Biochemist: The target is a bacterial N-acetyltransferase, possibly only one domain of it, and the binder is a nanobody.
Target sequence: MPYPIHHQEEDSKGAFYVEKLGQRIAEMTYSRTNASMIIIDHTDVDESLRGEGVGRQLLDALVAWARSSGTKVLPLCPFAKAQFGKDASIRDVLV
Starting nanobody: EVQLVESGGGVVQPGGSLRLSCVASRIIETFYISAWYRQTPGNQRDWLATISGNREQYYADSVKGRFTVSRDNAKNTVYLQMNSLRPEDTALYYCRDVRLNYWGQGTLVTVSS

Backbone model:
């Protein structure tokens, strides 16, 4: 079941996230290096959501946004790094 | 609360070298992913280099081959070795803890003849 994914960026720090009752229950955070590049620095998915693919859904939203905005991605969080390592189809956004 | 303190800035001639240090004033995971930036007046901070917790290094094209980032985890310190300095490297240099979004106060590097 897909969750609505929100996107926010403020002061060179951003996130893609899912909320429930005003609380972020999953997020993928990034830090902006410049106008065209970000570092994915953290992924956190609430225990209750494990096994539902929410982490990958967050990454897919980030990748789609990176493509449309011309942003390149350096995935340093372990989850994101692993996903790029096993899925060549999303490597077009890599630095 | 954690503070990052940069040091090692100064005045140097073109072609010279400097080594910047960034030390955390208290423990810990402050340096999981660390980065260096610089800023000139009227401009946004420019990213220069990043080092991950497993010491993978990444550089902006403008400094690749001249600057080297490194870390000493026992000292909670990240370094930026700057070689072949040019007048355009004159700037205020900042370190950043990327995950926790902490910034140092900056250290000034002036490159002039």
């Amino acid at each position: 079941m897909p969750y609505p994914i929100h996107h926010q960026e403020e002061d060179s720090k951003g996130a893609f996230y899912v909320e429930k009752l005003g609380q972020r229950i999953a997020e993928m955070t990034y830090s902006r290096t410049n106008a065209s590049m970000i570092i994915i620095d953290h992924t956190d998915v609430d225990e209750s959501l494990r096994g539902e693919g929410v982490g990958r859904q967050l990454l897919d939203a980030l990748v789609a946004w990176a493509r449309s905005s011309g942003t390149k991605v350096l995935p340093l969080c372990p989850f994101a790094k692993a996903q790029f390592g096993k899925d060549a189809s999303i490597r077009d956004v890599l630095v | 609360e954690v503070q990052l303190v940069e040091s090692g800035g100064g005045v140097v001639q073109p072609g010279g070298s400097l080594r910047l240090s960034c030390v955390a004033s208290r423990i810990i995971e402050t340096f999981y992913i660390s980065a260096w930036y610089r800023q000139t007046p009227g401009n946004q901070r420019d990213w220069l280099a990043t080092i991950s917790g497993n010491r993978e290094q990444y550089y902006a094209d403008s400094v690749k081959g001249r600057f080297t980032v490194s870390r000493d985890n026992a000292k909670n310190t990240v370094y930026l070795q700057m070689n072949s300095l040019r007048p355009e490297d004159t700037a205020l240099y900042y370190c950043r803890d990327v995950r926790l979004n902490y910034w140092g106060q900056g250290t000034l590097v002036t490159v002039s003849s």
Every structure here is computed, and the effect of each sequence change is inferred from how a structure prediction model scores the interface, not from a measurement. The first variant carries V98Q and R99L, both in CDR3. In the parent, V98 makes backbone H-bonds to the target's K13 and S31 and its side chain rests on D41. R99 makes a backbone H-bond to K13 and lies against H42. What happens?

Structural biologist: The pair is predicted to stabilize the complex, so both mutations carry forward into the new parent. Q98 keeps its backbone H-bonds and now lies against the target's S31, while L99 stays against H42 but gives up its backbone H-bond. Elsewhere, the binder's W47 gains I39, and R96 loses one of its two H-bonds to S12. A polar glutamine plausibly suits a serine better than valine does, but the two mutations came together, so neither can take the credit.

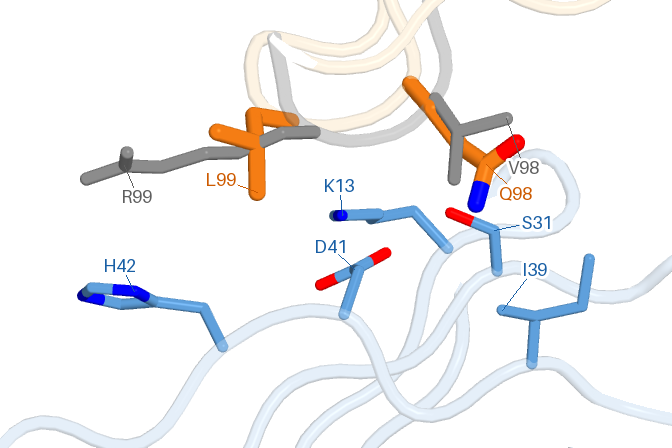
V98Q and R99L with the target's K13, S31, I39, D41 and H42; the old side chains are gray, the new ones orange and the target's residues blue. The close-ups each come from a single predicted structure, whose polar contacts are dashed; the text follows the consensus of the predictions, so the two can differ.

Biochemist: Next is T30P, in CDR1. T30 has no steady contact with the target. Does a proline matter there?

Structural biologist: It is predicted to destabilize the complex, so the parent keeps T30. P30 has no steady contact either, so the contacts don't explain the loss. Proline is a rigid residue, and it may disturb the shape of CDR1, but that is only a guess.

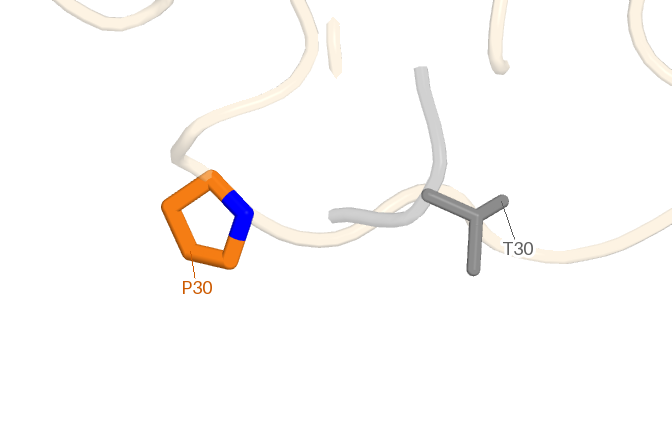
T30P, with the old binder laid onto the new pose and no target residue close enough to be drawn.

Biochemist: Now Y58R in CDR2 together with R96K in CDR3. Y58 packs against the target's L74 and L76, and the side chain of R96 H-bonds to the backbone of S12.

Structural biologist: This variant is predicted to destabilize the complex severely, and the parent stands. The model no longer places the nanobody with any confidence, so there are no new contacts to read. A charged arginine is a poor match for two leucines, which may be part of the problem, but the lysine at 96 could be to blame as well.

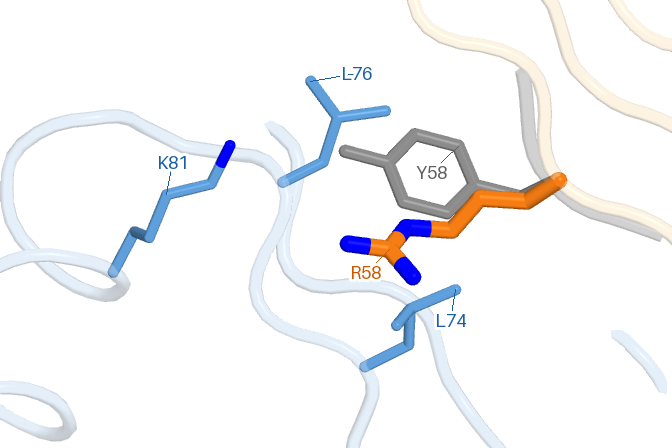
Y58R, with the variant laid onto the earlier design's pose, near the target's L74, L76 and K81.

Biochemist: The next variant joins I33V in CDR1 to R96Y in CDR3. I33 sits against the target's D41 and L76, and R96 still holds the backbone of S12.

Structural biologist: Again the complex is predicted to be strongly destabilized, and neither mutation is kept. The docked position is lost here too. I33V is a small change between two greasy side chains, whereas R96Y removes a positive charge, so position 96 is the likelier culprit. This variant can't prove it.

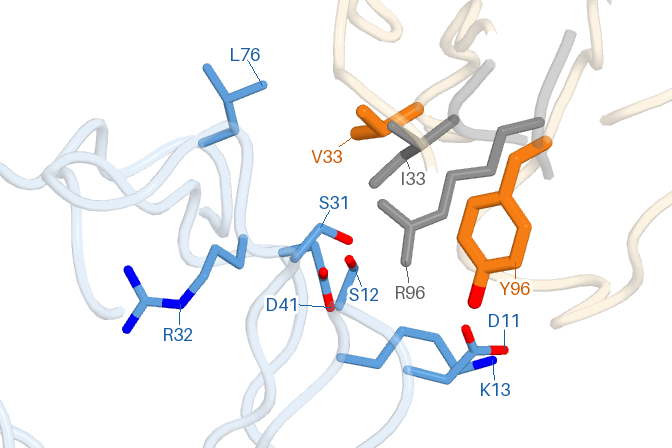
R96Y and I33V near the target's D11, S12, K13, S31, R32, D41 and L76.

Biochemist: Consider Q98L with N101W, both in CDR3. Q98 makes backbone H-bonds to K13 and S31 and lies against S31. N101 H-bonds to the target's D11 and rests on K13.

Structural biologist: A large predicted destabilization follows, so Q98 and N101 stay. No trustworthy placement remains to compare. Both mutations swap a polar side chain for a more hydrophobic one beside polar and charged target residues, which may be unfavorable, though their effects can't be separated.

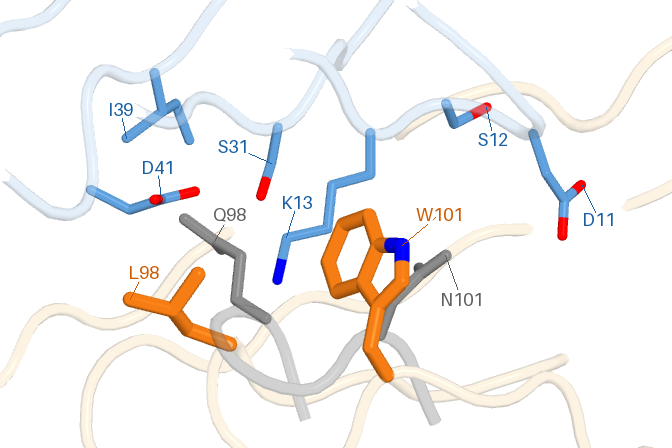
Q98L and N101W near the target's D11, S12, K13, S31, I39 and D41.

Biochemist: R96L comes alone this time. In the parent, the side chain of R96 H-bonds to the backbone of S12. Is that arginine needed?

Structural biologist: The predictions say so: this single mutation is predicted to destabilize the complex drastically, and R96 remains. The model can't settle on a docked arrangement for the variant. Leucine has neither charge nor any side-chain H-bond to offer, which probably explains the loss.

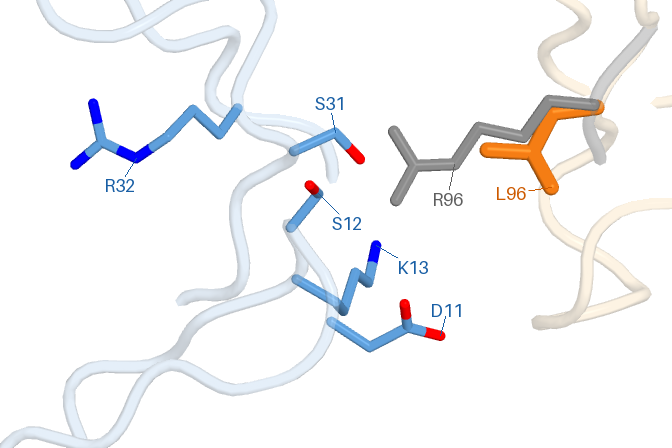
R96L, with the variant laid onto the earlier design's pose, near the target's D11, S12, K13, S31 and R32.

Biochemist: Next, E29K in CDR1 with S52L in CDR2. E29 has no steady contact, while S52 packs on the target's L76.

Structural biologist: Together they are predicted to stabilize the complex, and both enter the parent. K29 still has no steady contact, and L52 only grazes L74 and L76, but the whole pose shifts. The binder's I33 trades D41 for I39 and keeps L76. The side chain of Y37 moves its H-bond from the backbone of R32 to that of T33, and R96 gains one to the backbone of R32. W47 lets go of I39. A leucine facing leucines is a sensible match, but the share owed to each mutation is unknown.

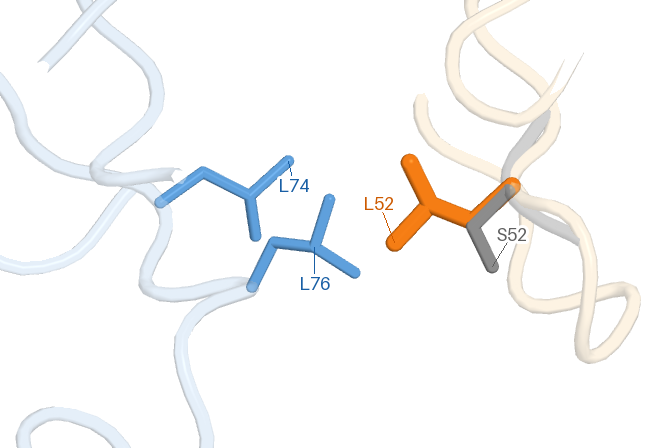
S52L, with the old binder laid onto the new pose, near the target's L74 and L76.

Biochemist: The following variant has L99F and N101L in CDR3. In the shifted pose, L99 makes a backbone H-bond to K13 and packs on D41, while N101 has no steady contact.

Structural biologist: That is predicted to destabilize the complex very strongly, so the parent is unchanged. The nanobody's placement becomes unreliable. Phenylalanine is bulkier than leucine and may not fit beside K13 and D41, but N101L could share the blame.

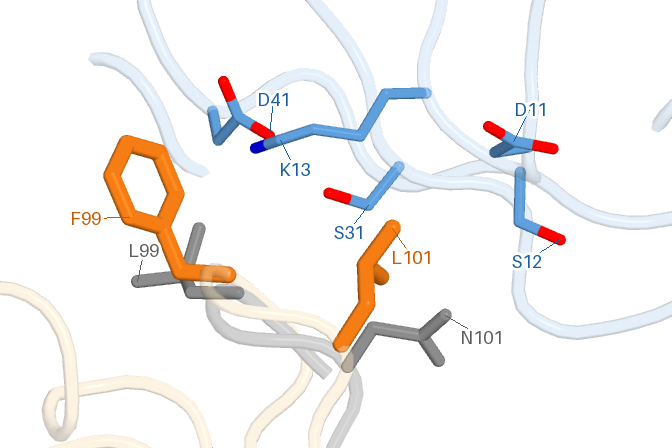
N101L and L99F near the target's D11, S12, K13, S31 and D41.

Biochemist: I33V returns, now by itself. I33 currently packs on the target's I39 and L76. What does the slightly smaller side chain do?

Structural biologist: On its own it is predicted to stabilize the complex, and V33 joins the parent. V33 touches I39 and L76 only lightly, but its neighbors make up for it: the binder's Y32 now packs on L76 and Q98 on I39. The smaller valine may leave them room. This also makes I33V a less likely cause of the earlier failure alongside R96Y, although the parent has changed since then.

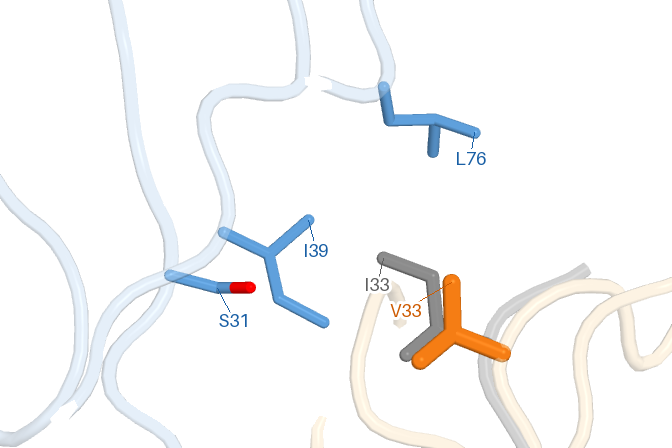
I33V near the target's S31, I39 and L76.

Biochemist: N54G is in CDR2, at a residue with no steady target contact.

Structural biologist: It is predicted to destabilize the complex, so N54 stays. G54 touches nothing either, but the binder's Y32 loses its packing on L76. Glycine is more flexible and might loosen CDR2, though the contacts show no direct link.

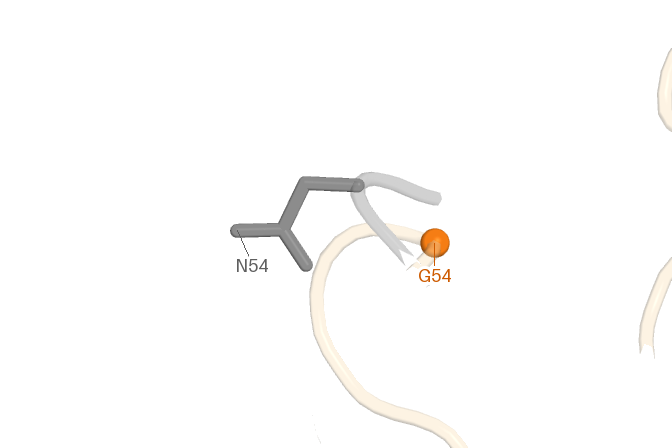
N54G, with no target residue close enough to be drawn.

Biochemist: Now R96N with N101T in CDR3. The side chain of R96 H-bonds to the backbone of the target's R32, and N101 has no steady contact.

Structural biologist: The complex is predicted to be destabilized by a wide margin, and the parent holds. The nanobody docks differently: N96 H-bonds to and packs on K81, and T101 rests on G85. Asparagine is shorter than arginine and uncharged, so it may be unable to replace it, though N101T came along too.

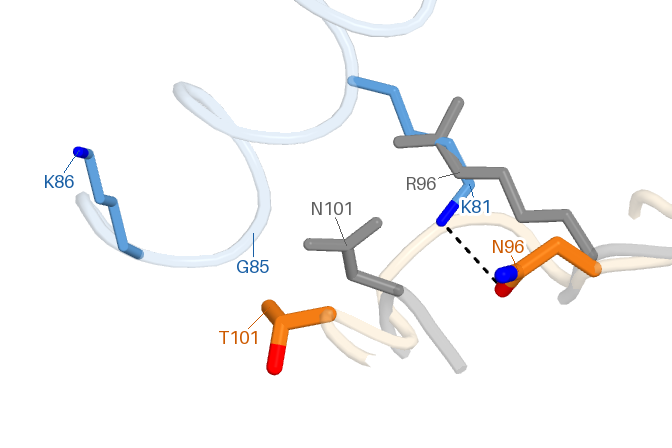
R96N and N101T, with the old binder laid onto the new pose, near the target's K81, G85 and K86.

Biochemist: What about Q57T in CDR2? Q57 makes no steady contact.

Structural biologist: It is predicted to leave stability about the same, so the parent keeps Q57. T57 makes no steady contact either, which fits a position that plays little direct part in binding.

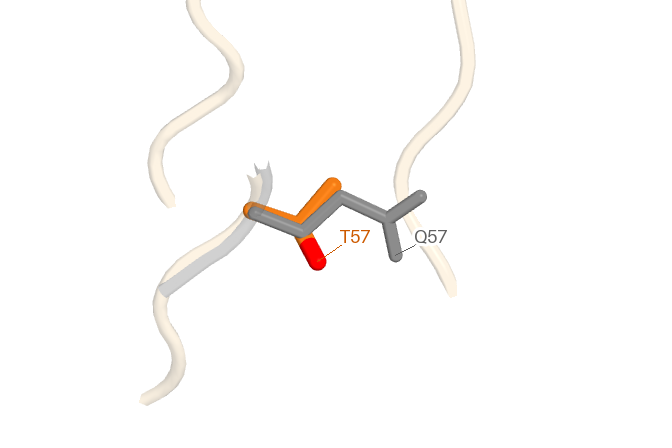
Q57T, with no target residue close enough to be drawn.

Biochemist: F31N in CDR1 and L100E in CDR3 come as a pair. Neither F31 nor L100 has a steady contact.

Structural biologist: No real change in stability is predicted, and the parent stays as it is. Both new residues also lack steady contacts. The binder's Y32 does lose its packing on L76, so that contact alone doesn't seem decisive.

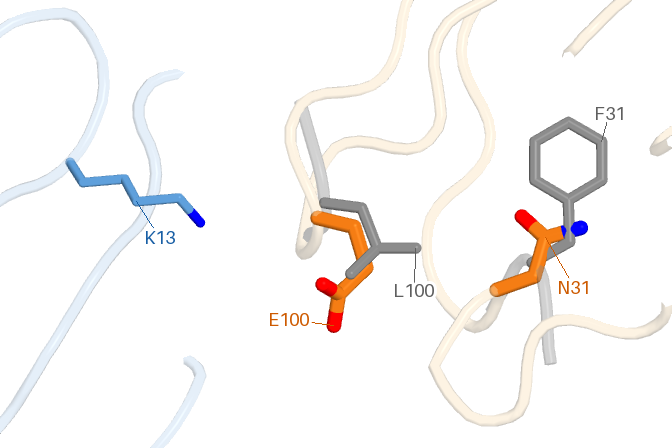
F31N and L100E near the target's K13.

Biochemist: R96Y reappears, this time with L99D. R96 holds the backbone of R32 with its side chain; L99 makes its backbone H-bond to K13 and packs on D41.

Structural biologist: The pair is predicted to destabilize the complex heavily, so R96 and L99 remain. In a different pose, Y96 packs on the target's L76 and D99 forms a salt bridge with K81. In the parent's pose, an aspartate at 99 would sit near the like-charged D41, a plausible reason for the nanobody to move away. The loss of R96 may matter just as much.

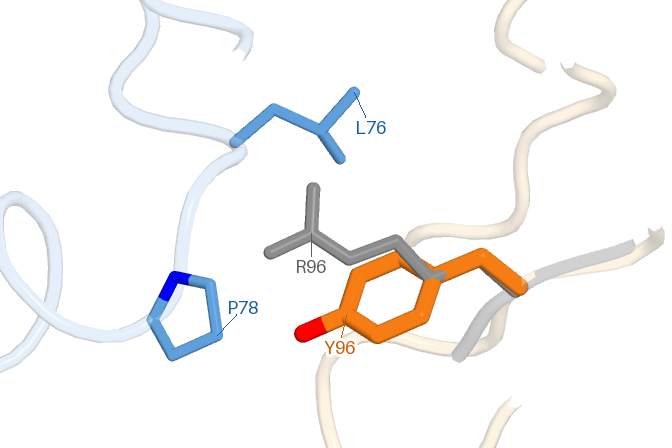
R96Y, with the old binder laid onto the new pose, near the target's L76 and P78.

Biochemist: Then L100E alone, from a leucine without steady contacts.

Structural biologist: Stability is predicted to be essentially unchanged, and L100 stays. E100 brushes against the target's K13. Opposite charges could attract there, but so light a touch brings no predicted gain.

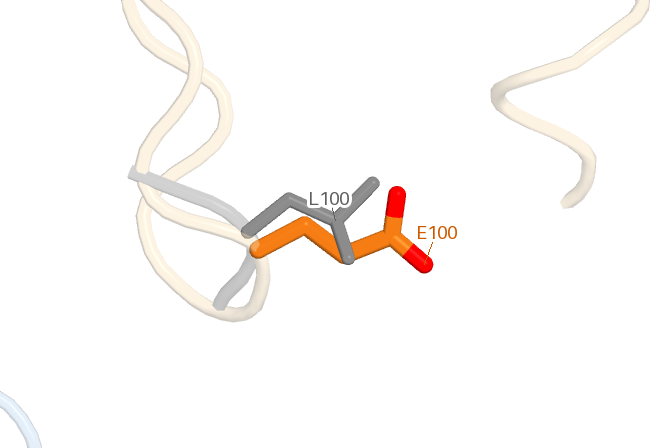
L100E, with no target residue close enough to be drawn.

Biochemist: Y32F in CDR1 is joined by Y58S in CDR2. Y32 packs on the target's L76 and Y58 on L74.

Structural biologist: This variant is predicted to destabilize the complex profoundly, and both tyrosines are retained. The model finds no dependable docked position. Y32F keeps the aromatic ring, whereas Y58S removes a large one facing L74, so the serine looks the more harmful. That remains an inference, since the two weren't tested apart.

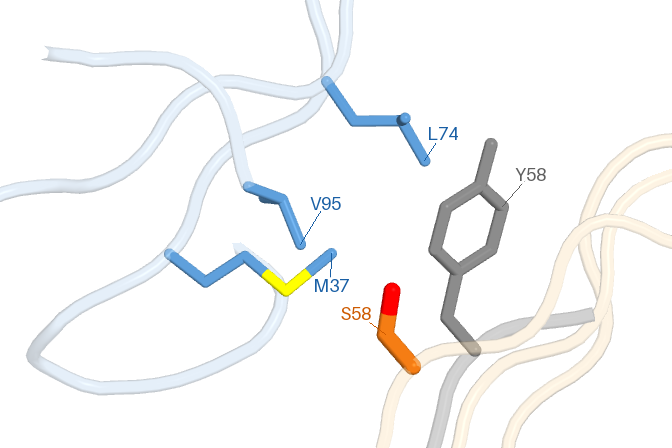
Y58S near the target's M37, L74 and V95.

Biochemist: Q98V puts valine back in CDR3. The side chain of Q98 now H-bonds to the backbone of S31 and to the side chains of S31 and T33, and it packs on S31, T33 and I39.

Structural biologist: It is predicted to destabilize the complex, so the glutamine stays. V98 only skims K13, S31, T33 and I39. Y37 picks up T33, while W47 exchanges T33 for N34. Valine's side chain can't form H-bonds, which likely accounts for the loss.

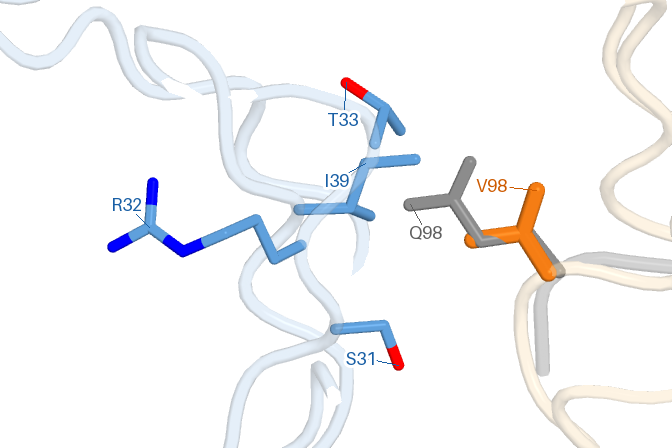
Q98V near the target's S31, R32, T33 and I39.

Biochemist: Y58A in CDR2 comes with R96G in CDR3. Y58 packs on L74, and R96 H-bonds to the backbone of R32.

Structural biologist: Severe destabilization is predicted, and the parent is untouched. Confidence in the docking disappears. Both mutations cut a large side chain down to almost nothing, so lost packing and a lost H-bond may both contribute, in unknown proportion.

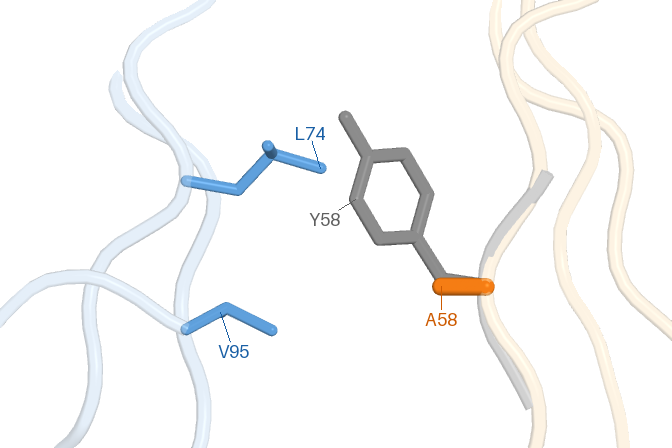
Y58A, with the variant laid onto the earlier design's pose, near the target's L74 and V95.

Biochemist: And R96Q alone? Glutamine is still polar, and R96 is still bonded to the backbone of R32.

Structural biologist: Even so, the complex is predicted to be greatly destabilized, and R96 is kept. The model gives no reliable pose. Glutamine can form H-bonds, but it is shorter and carries no charge, so polarity alone seems insufficient here.

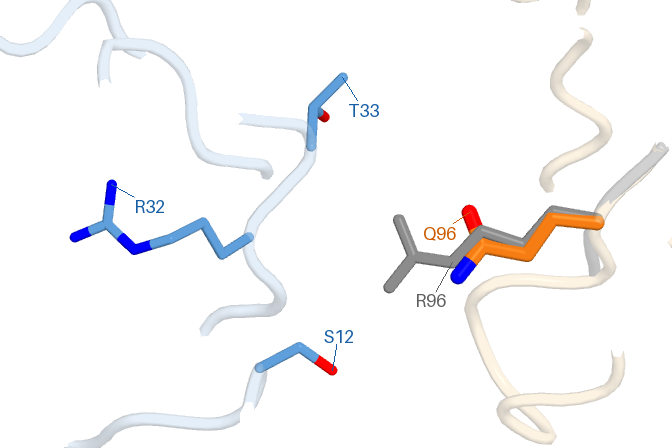
R96Q, with the variant laid onto the earlier design's pose, near the target's S12, R32 and T33.

Biochemist: Which design comes out best overall?

Structural biologist: The parent that has stood since I33V. It carries E29K, I33V, S52L, V98Q and R99L, and is predicted to be far more stable in complex with the target than the starting nanobody.
Final nanobody: EVQLVESGGGVVQPGGSLRLSCVASRIIKTFYVSAWYRQTPGNQRDWLATILGNREQYYADSVKGRFTVSRDNAKNTVYLQMNSLRPEDTALYYCRDQLLNYWGQGTLVTVSS

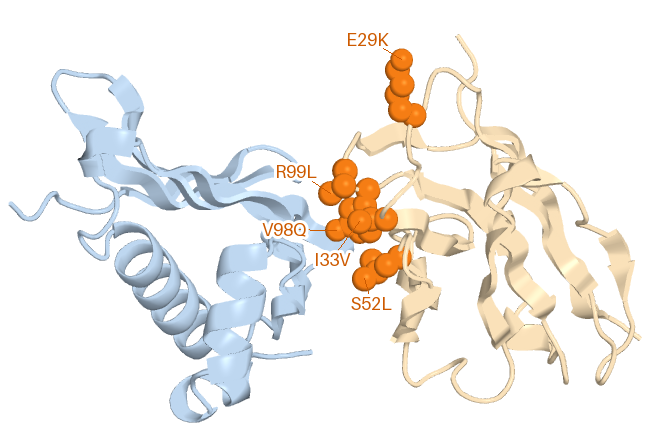
The whole final complex, with the target in pale blue, the binder in pale orange and the side chains that differ from the start as orange spheres.

Biochemist: So what does this target want from a binder?

Structural biologist: Above all, the predictions favor arginine at 96, where its side chain reaches the backbone of the target's R32. Leucine and glutamine each fail there alone, and lysine, tyrosine, asparagine and glycine fail in company. At 98 they favor glutamine, which can H-bond around S31 and T33 and still pack on I39; valine is predicted to be weaker.

Biochemist: And the greasier side of the interface?

Structural biologist: Y58 belongs against L74. Arginine, serine and alanine all do badly there, though always alongside a second mutation. Valine suits 33, beside I39 and L76, and leucine at 52 is acceptable near L74 and L76, with its own contribution unproven. Leucine also serves at 99, by K13 and D41, while phenylalanine and aspartate appear only in failing pairs. The framework residues Y37 and W47 add contacts around T33 and M37, but no mutation tests them.

Biochemist: What should be avoided?

Structural biologist: Replacing R96, first of all, then trading Q98 for a hydrophobic residue or Y58 for a small or charged one. Residues without contacts aren't all free to change, either: T30P and N54G are predicted to hurt, while Q57T and L100E make little difference.